Designing a nanobody against a cytoplasmic protein from Pezizomycotina

A charged protein surface is awkward to bind, because every charged group that a binder covers loses water and needs a partner in return. The site considered here, on a cytoplasmic protein from Pezizomycotina fungi (possibly just one domain of it), combined a helix rich in glutamate and lysine with a short strand and neighboring loops. All structures and binding effects below were computed, and however plausible they seem, none was measured.

Target sequence: MSEQESSPNYGRPLTDATLTIRVIKSFEYRTCKNAVLHHLDLTTLTAGELKEKVREHVKTMSGWKVYKNLELDTLKLYTKAQGTKTSNLIINMEDKDDSFVFRDDAKTLAEYGCEHETEISFFNWEAYAAFKANPVEKW

Starting nanobody: EVQLVESGGGLVQAGGSLRLSCAASGSISSGSIMGWYRQAPGKQRVVVASISSLGRTIYSNSVKGRFTISRDNAKNTVYLQMNSLKPEDTAVYYCWLLQDITERYWGQGTQVTVSS

Folding the sequences together gives this model.
């Protein structure tokens, strides 16, 4: 008897989850494009593996032309389906000391607490650090 | 379909070295990532090292500076040079290959035993 059948989004196991990767071109202009990845095993997939596969996607797929020269190096939690919220349209700034940044490429996404429908930002650290120092949004 | 064949495990004294190999056969994508996990008795499987087809490497903190991963794309073979081995490195070492983000293959494992 399964209790999880009444919770479709949160009934998906960590071994068969969907993630959204928010690839950020510009913090100031809030320019980003999403890559939605289905059927992931978060218990084996590491932050480093995710970075490599998203970099490959950005460099090879149509629709990503203006993103392909970015130096994408940093993953940071944006939201989960439950638990985390942010009013920042481009990047989650609710953490302290960048605690939402995935600092160890050898850790699995499950070890970082990712779950079905987690959204993760992927961006350049130097650009992010500059934005944090002077967080002026443009349109 | 992909098959992985590991070799190179064995018994070695602390401070010694071993080199593991893993040959992949079958249809291997140009974007594949290959690597090694290890599992000690009664413990969870942990990442050791990985290498992309472009040569980008990742190491766990416990092996940085002692282990070197390398890859021969023409042979679809990954190597793990393990130097300065310690008893805590004793484990079954599993080769793996990530074909695309949802398709991972595992070898049968090779035992590495480091005596003090």
């Amino acid at each position: 008897m399964s209790e999880q059948e009444s919770s479709p989004n949160y009934g998906r196991p960590l071994t068969d989850a969907t993630l959204t990767i928010r690839v950020i071109k510009s913090f100031e202009y809030r320019t980003c494009k999403n890559a939605v990845l289905h059927h992931l095993d978060l218990t084996t997939l590491t932050a480093g593996e995710l970075k490599e596969k998203v970099r490959e996607h950005v460099k090879t797929m149509s629709g990503w032309k203006v993103y392909k020269n970015l130096e994408l190096d940093t993953l940071k939690l944006y939201t989960k389906a439950q638990g985390t919220k942010t009013s920042n349209l481009i990047i989650n700034m609710e953490d302290k000391d960048d605690s939402f940044v995935f600092r160890d490429d050898a850790k699995t996404l499950a070890e970082y607490g990712c779950e079905h429908e987690t959204e993760i930002s992927f961006f350049n650290w130097e650009a992010y650090a500059a934005f944090k120092a002077n967080p002026v949004e443009k349109w | 379909e992909v098959q992985l064949v590991e070799s190179g495990g064995g018994l070695v004294q602390a401070g010694g070295s071993l080199r593991l190999s893993c040959a992949a056969s079958g249809s291997i994508s140009s974007g594949s990532i290959m690597g090694w996990y290890r599992q000690a008795p009664g413990k969870q499987r942990v990442v050791v090292a990985s290498i992309s087809s472009l040569g980008r490497t990742i190491y766990s903190n416990s092996v940085k500076g002692r282990f070197t991963i390398s890859r021969d794309n023409a042979k679809n073979t990954v190597y793990l040079q393990m130097n300065s081995l310690k008893p805590e490195d004793t484990a079954v070492y599993y080769c793996w290959l990530l074909q695309d983000i949802t398709e991972r293959y595992w070898g049968q494992g090779t035992q590495v035993t480091v005596s003090s």

Residues are numbered sequentially along each chain, without an antibody numbering scheme. At the start, the binder's Gly31 and Ile33 in CDR1 met the target helix, Arg56 and Ile58 in CDR2 lay by the helix and an adjoining loop, and CDR3 reached from the helix to the strand. Mutations were always made in the best design so far and judged against it.

1. With leucine 54 to glutamate and isoleucine 58 to valine in place, both in CDR2, predicted binding rose. Leu54 had made no lasting contact, whereas Glu54 formed a salt bridge with the target's Lys59. The smaller Val58 still rested against target Asp105 and Ala106 but no longer reached Gly48. The new charge pair was a plausible source of the gain, though neither mutation was tested alone. Both were carried forward.

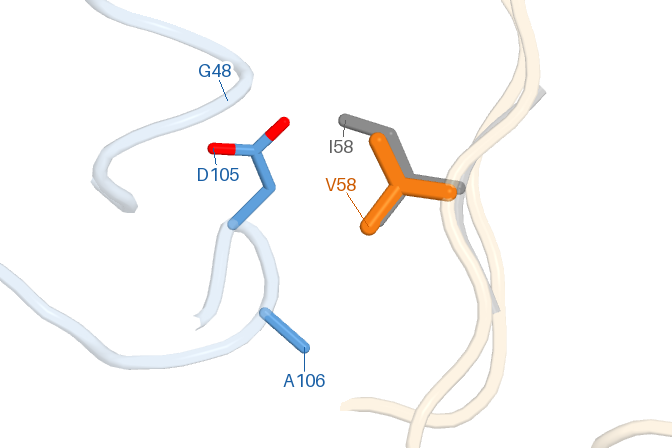
Isoleucine 58 to valine near target Gly48, Asp105 and Ala106, with the old side chain gray, the new one orange and target residues blue. Throughout, dashed lines are the polar contacts of just the one model drawn; the description keeps to bonds found in a majority of the models.

2. Glycine 31 to phenylalanine, with valine 58 to threonine, appeared strongly detrimental to predicted binding. The backbone of Gly31 had hydrogen-bonded to the target's Lys53, while Phe31 leaned on Glu56, Lys59 and Thr60 instead. Binder Ile33, Leu98 and Gln99 also lost hold of Lys53. Thr58 kept valine's contacts, so disruption around that lysine seemed the likelier cause. The mutant was discarded.

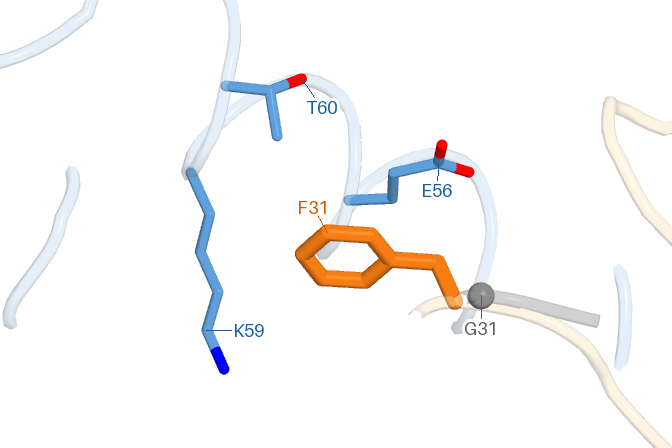
Glycine 31 to phenylalanine, with target Glu56, Lys59 and Thr60.

3. For modelled binding to the target, glycine 31 to isoleucine with serine 52 to asparagine was highly detrimental. In CDR2, Asn52 added a hydrogen bond to the target's Glu52, which serine had simply touched. Ile31, however, traded the bond to target Lys53 for contact with Glu56, and binder Ile33, Leu98 and Gln99 again let go of the lysine. Bulk at position 31 probably disturbed this cluster.

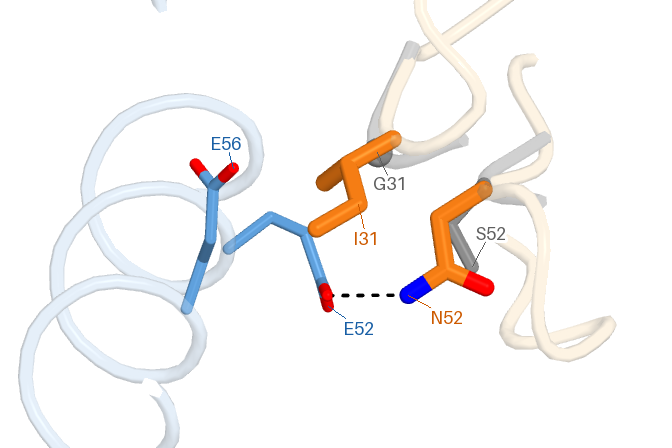
Glycine 31 to isoleucine and serine 52 to asparagine, with target Glu52 and Glu56.

4. Arginine 56 to histidine, with arginine 104 to serine in CDR3, seemed to hurt predicted binding badly. The arginines had formed salt bridges with the target's Glu52 and Glu49, respectively. His56, usually uncharged, offered Glu52 a hydrogen bond instead, and Ser104 made no stable contact. Binder Tyr37 and Ser50 picked up hydrogen bonds to Glu49, but these apparently could not make up for the lost positive charges.

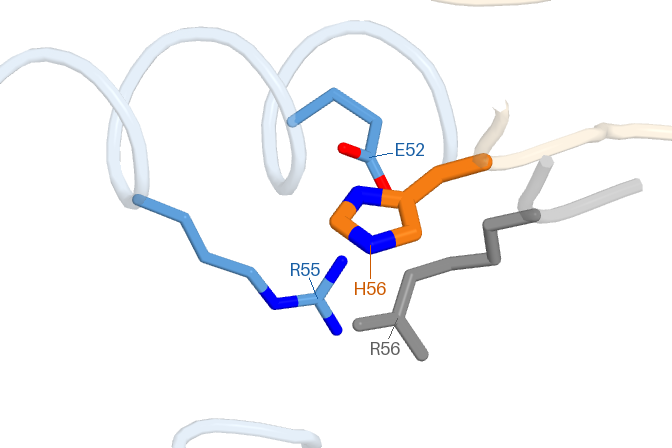
Arginine 56 to histidine, with target Glu52 and Arg55.

5. With glycine 31 to serine and isoleucine 101 to glycine, predicted binding fell. Ile101 in CDR3 had nestled against the target's Leu40, Leu45 and Lys53, which glycine scarcely reached. Ser31 touched target Glu56 in place of bonding to Lys53, and binder Ile33 and Leu98 left the lysine, although Asp100 gained a backbone bond to it. Uncovering the leucines plausibly contributed to the loss.

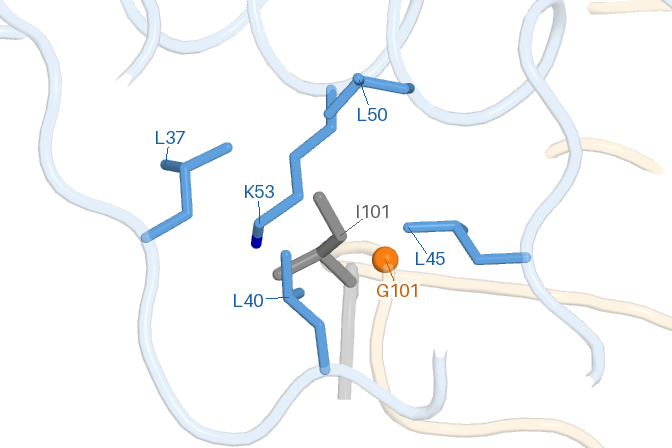
Isoleucine 101 to glycine, with target Leu37, Leu40, Leu45, Leu50 and Lys53.

6. Glycine 31 to aspartate, with leucine 98 to asparagine, appeared severely detrimental to computed binding. The complex could not be placed reliably, so the new contacts were unknown. Leu98 in CDR3 had lain against the target's Glu49 and Lys53, whose side chains have nonpolar stems. Asparagine would cover those poorly, and Asp31 may have brought negative charge too near target Glu56.

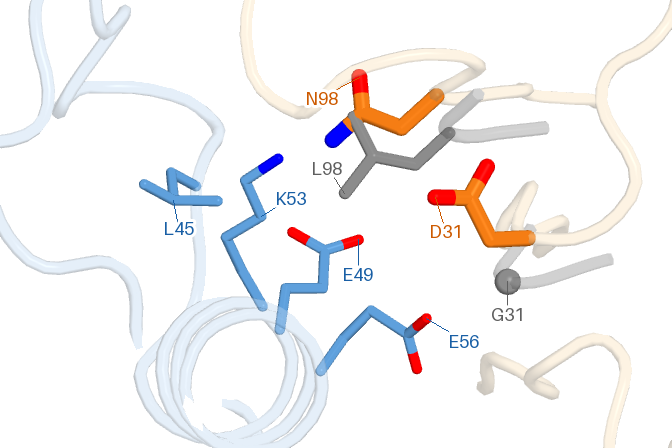
Leucine 98 to asparagine and glycine 31 to aspartate, with target Leu45, Glu49, Lys53 and Glu56.

7. For predicted binding, serine 52 to glycine with isoleucine 101 to leucine was detrimental. Gly52 all but lost serine's contact with the target's Glu52. Leu101 kept isoleucine's partners and reached target Leu37 as well. The missing serine or the different branching of leucine might have outweighed that extra contact, but the two could not be separated.

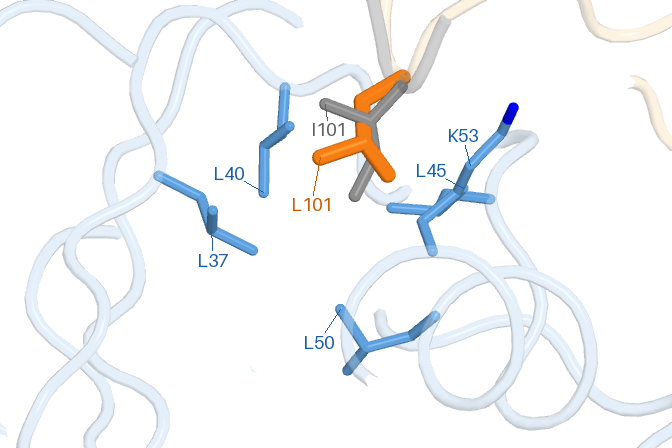
Isoleucine 101 to leucine, with target Leu37, Leu40, Leu45, Leu50 and Lys53.

8. Arginine 56 to lysine, with threonine 102 to serine in CDR3, seemed to help predicted binding. Lys56 kept the salt bridge to the target's Glu52 and remained near the like-charged Arg55, but no longer lay against either. Ser102 touched target His39 as threonine had. Elsewhere, binder Arg104 gained hydrogen bonds to target Thr44, while Glu54 lost its salt bridge and Ser52 its contact. These mixed changes did not clearly explain the gain. This mutant became the best design so far.

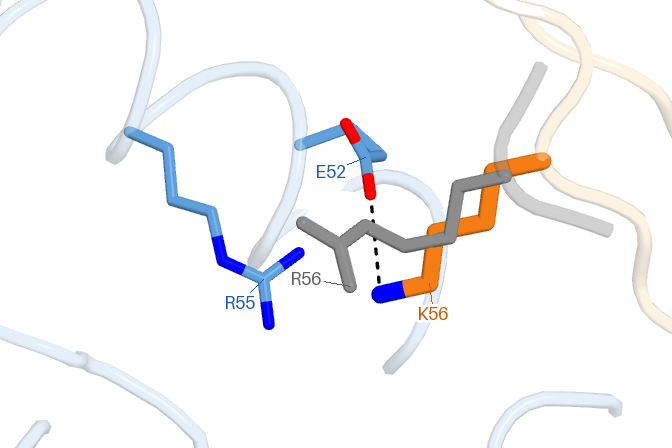
Arginine 56 to lysine, with target Glu52 and Arg55.

9. With glycine 31 to leucine, leucine 98 to asparagine and isoleucine 101 to valine in place, predicted binding fell sharply. No dependable arrangement of the complex emerged. All three original residues had contacted the target's Lys53, so adding bulk at 31 while shortening the side chains at 98 and 101 may have dismantled the lysine's surroundings.

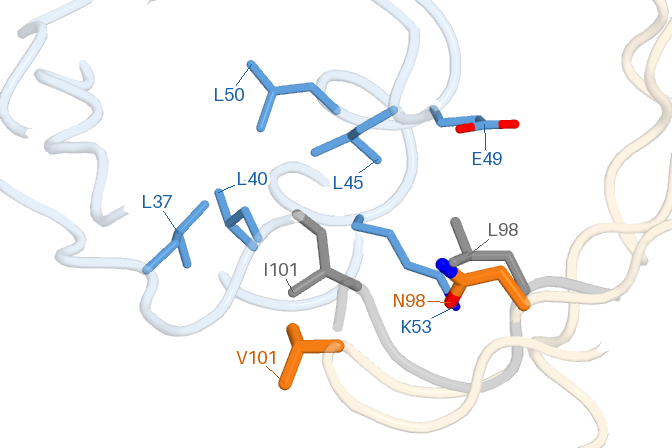
Isoleucine 101 to valine and leucine 98 to asparagine, laid onto the earlier design's pose, with target Leu37, Leu40, Leu45, Glu49, Leu50 and Lys53.

10. Lysine 56 to arginine, isoleucine 101 to glutamate and arginine 104 to asparagine together appeared very detrimental to modelled binding. The binder's placement was left uncertain. Arginine had served at 56 before, but Asn104 removed the charge that had paired with the target's Glu49. Glu101 would also have put a carboxylate beside target Leu40 and Leu45, where shedding water is costly.

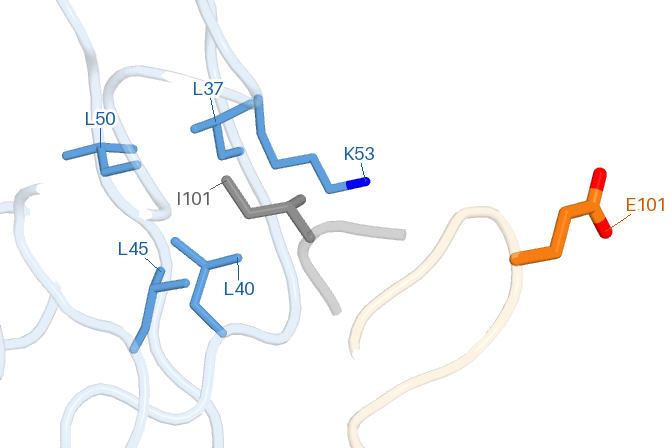
Isoleucine 101 to glutamate, laid onto the earlier design's pose, with target Leu37, Leu40, Leu45, Leu50 and Lys53.

11. For predicted binding, changing leucine 98, isoleucine 101 and serine 102 all to glutamate was strongly detrimental. The model found no convincing docking. The target's Lys53 might have welcomed an acid, but Glu98 would have faced target Glu49, and Glu101 the leucines. Repulsion and lost nonpolar contact were reasonable suspects, while the effect of Glu102 near target His39 remained unknown.

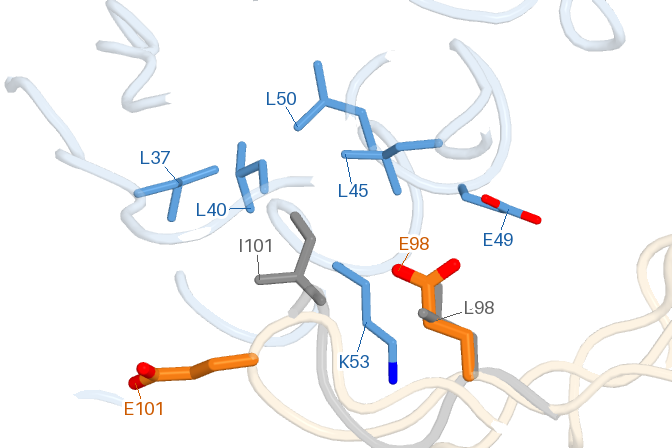
Isoleucine 101 and leucine 98 to glutamate, laid onto the earlier design's pose, with target Leu37, Leu40, Leu45, Glu49, Leu50 and Lys53.

12. Lysine 56 to arginine, glutamine 99 to glycine and arginine 104 to asparagine seemed to help computed binding. Arg56 kept the salt bridge and again lay along the target's Glu52 and Arg55. Gly99 in CDR3 preserved the backbone bond to target Lys53, which needed no side chain. Asn104 only grazed target Asp41 and Thr44, but binder Tyr37 and Ser50 now hydrogen-bonded to Glu49, and framework Val47 met target Thr46. Binder Gly31, Leu98 and Ile101 lost contact with target Lys53, Glu49 and Leu40, respectively. Mutant 10 had shared Arg56 and Asn104, so the contrast suggested that Glu101 was harmful, Gly99 helpful, or both. All three mutations were carried forward.

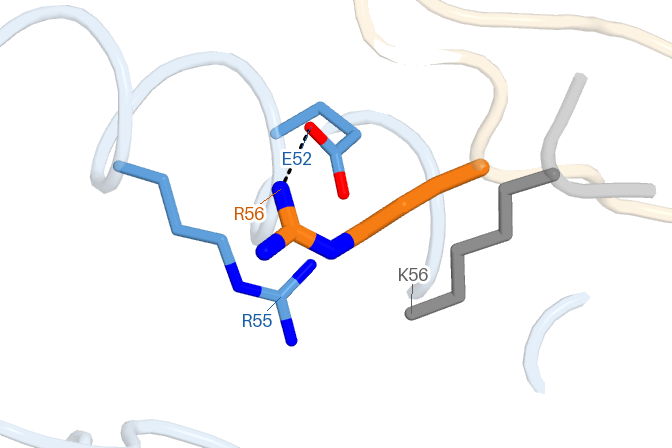
Lysine 56 to arginine, with target Glu52 and Arg55.

13. With serine 52 to asparagine and tryptophan 96 to histidine, predicted binding fell. Asn52 hydrogen-bonded to the target's Glu52, but His96 in CDR3 hardly reached Glu49, which the larger tryptophan had covered. Binder Ser50 lost its bond to Glu49 and Tyr37 loosened against target Thr44. Although Leu98 regained contact with Glu49, the support around that glutamate seemed to have weakened.

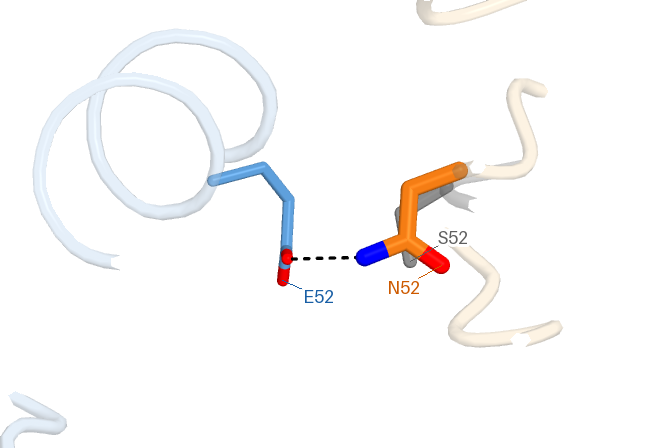
Serine 52 to asparagine, with target Glu52.

14. Serine 52 to threonine, serine 102 to histidine and asparagine 104 to tyrosine appeared highly detrimental to predicted binding. No trustworthy complex was obtained. Ser52 had touched the target's Glu52, Ser102 had hydrogen-bonded to the backbone of target His38, and Asn104 had been marginal. Every replacement was larger, so crowding was a possible explanation.

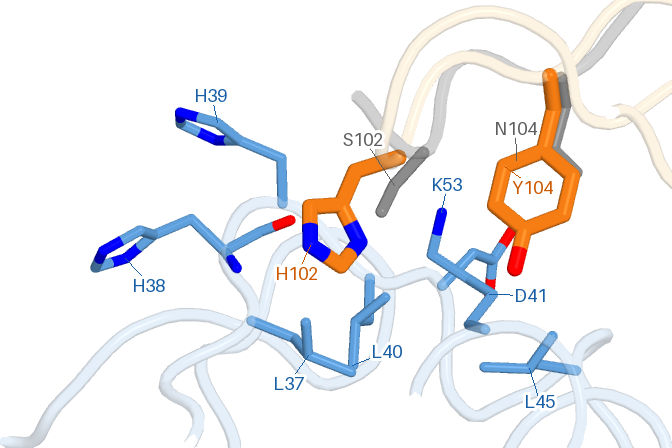
Serine 102 to histidine and asparagine 104 to tyrosine, laid onto the earlier design's pose, with target Leu37, His38, His39, Leu40, Asp41, Leu45 and Lys53.

15. For modelled binding, valine 58 to isoleucine with glycine 99 to histidine was detrimental. Ile58 added the target's Glu49 to valine's contacts with Gly48, Asp105 and Ala106, and His99 kept the backbone bond to Lys53. Binder Gly31 and Ile101 regained contacts, but Ile33 and Ser52 left target Glu52, and Asp100 lost its bond to Lys53. Glycine may have allowed a better loop shape.

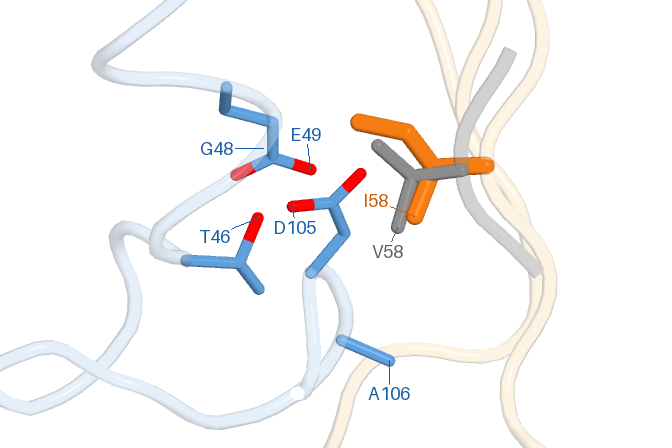
Valine 58 to isoleucine, with target Thr46, Gly48, Glu49, Asp105 and Ala106.

16. Serine 50 to aspartate, serine 52 to leucine and aspartate 100 to isoleucine seemed to hurt predicted binding greatly. The binding geometry was unresolved. Ser50 in CDR2 had hydrogen-bonded to the target's Glu49, which aspartate would be expected to repel. Leu52 may have crowded target Glu52, and Ile100 may have shifted the CDR3 backbone that bonded to Lys53.

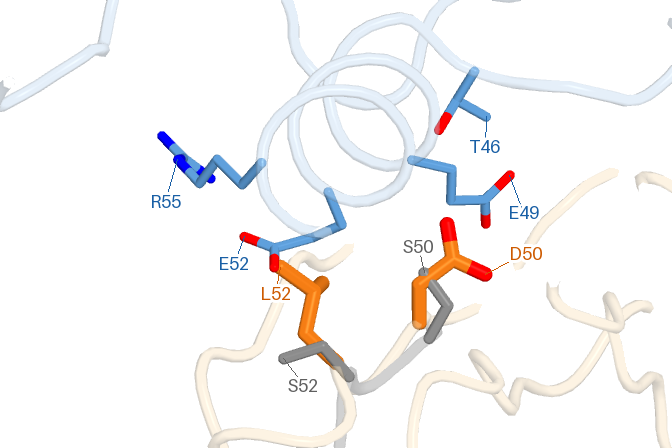
Serine 50 to aspartate and serine 52 to leucine, laid onto the earlier design's pose, with target Thr46, Glu49, Glu52 and Arg55.

17. With valine 58 to threonine, tryptophan 96 to tyrosine and glycine 99 to aspartate in place, predicted binding fell steeply. The model could not settle on a complex. Thr58 made the contact by the target's Gly48 and Ala106 more polar, Tyr96 offered Glu49 a smaller ring, and Asp99 added an acid near an already acidic helix. Any of these might have contributed.

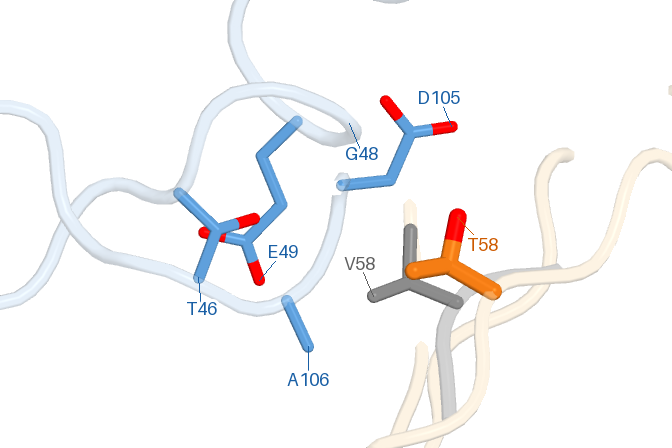
Valine 58 to threonine, with target Thr46, Gly48, Glu49, Asp105 and Ala106.

18. Glycine 31 to serine, with valine 58 to isoleucine, appeared inconsequential for predicted binding. Ser31 touched the target's Glu56, which glycine had only skimmed, and Ile58 gained target Glu49 but gave up Ala106. Gly31 no longer had a bond to Lys53 to lose, which perhaps made a small side chain tolerable. The result also hinted that His99 had been the liability in mutant 15. The best design so far was retained.

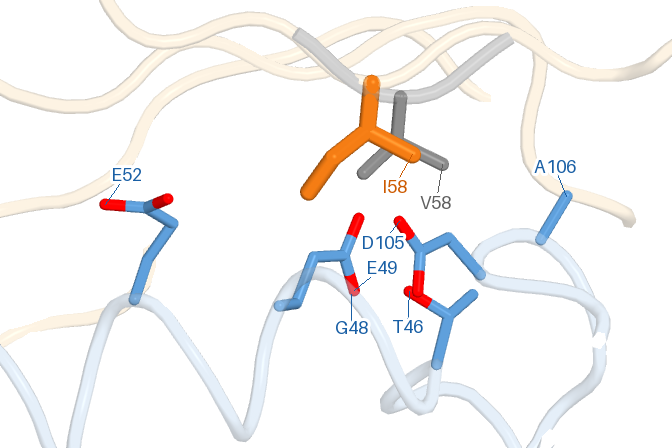
Valine 58 to isoleucine, with target Thr46, Gly48, Glu49, Glu52, Asp105 and Ala106.

Mutant 12 was the best design overall, with a confidently modelled interface and predicted binding far better than the start. It differed from the starting nanobody by Glu54, Val58, Gly99, Ser102 and Asn104.

Final sequence: EVQLVESGGGLVQAGGSLRLSCAASGSISSGSIMGWYRQAPGKQRVVVASISSEGRTVYSNSVKGRFTISRDNAKNTVYLQMNSLKPEDTAVYYCWLLGDISENYWGQGTQVTVSS

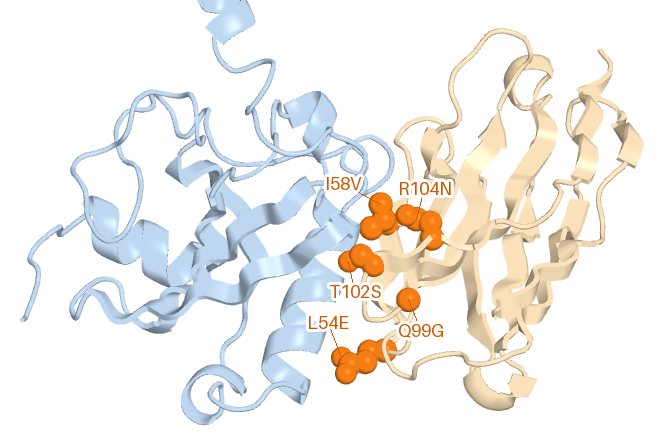
The whole final complex, with the target pale blue, the binder pale orange and the side chains that differ from the start as orange spheres.

The predictions favored a binder that gave the charged residues of the target helix suitable partners. Target Glu49 was hydrogen-bonded by binder Tyr37 and Ser50 and covered by Trp96 and Ile33. Target Glu52 suited a positive side chain at binder position 56, arginine or lysine, with serine at 52. Target Lys53 took nonpolar contact from Leu98 and backbone hydrogen bonds from Gly99 and Asp100, and target Lys59 paired with Glu54.

At the edges, the models favored valine, or perhaps isoleucine, at 58 against the target's Gly48 and Asp105, and a small serine at 102 bonding to the backbone of target His38. Framework Tyr37, Val47 and Trp106 covered target Thr44 and Thr46, while position 104 did not need a charge. Isoleucine was best kept at 101, since every mutant replacing it fared worse, although it was not a steady contact in the final model.

The predictions argued against bulk at 31, polar replacements at 58 and 98, smaller rings at 96, and new acids facing the target's Glu49 or its leucines. Because mutations always came in groups, these preferences remained inferences about combinations.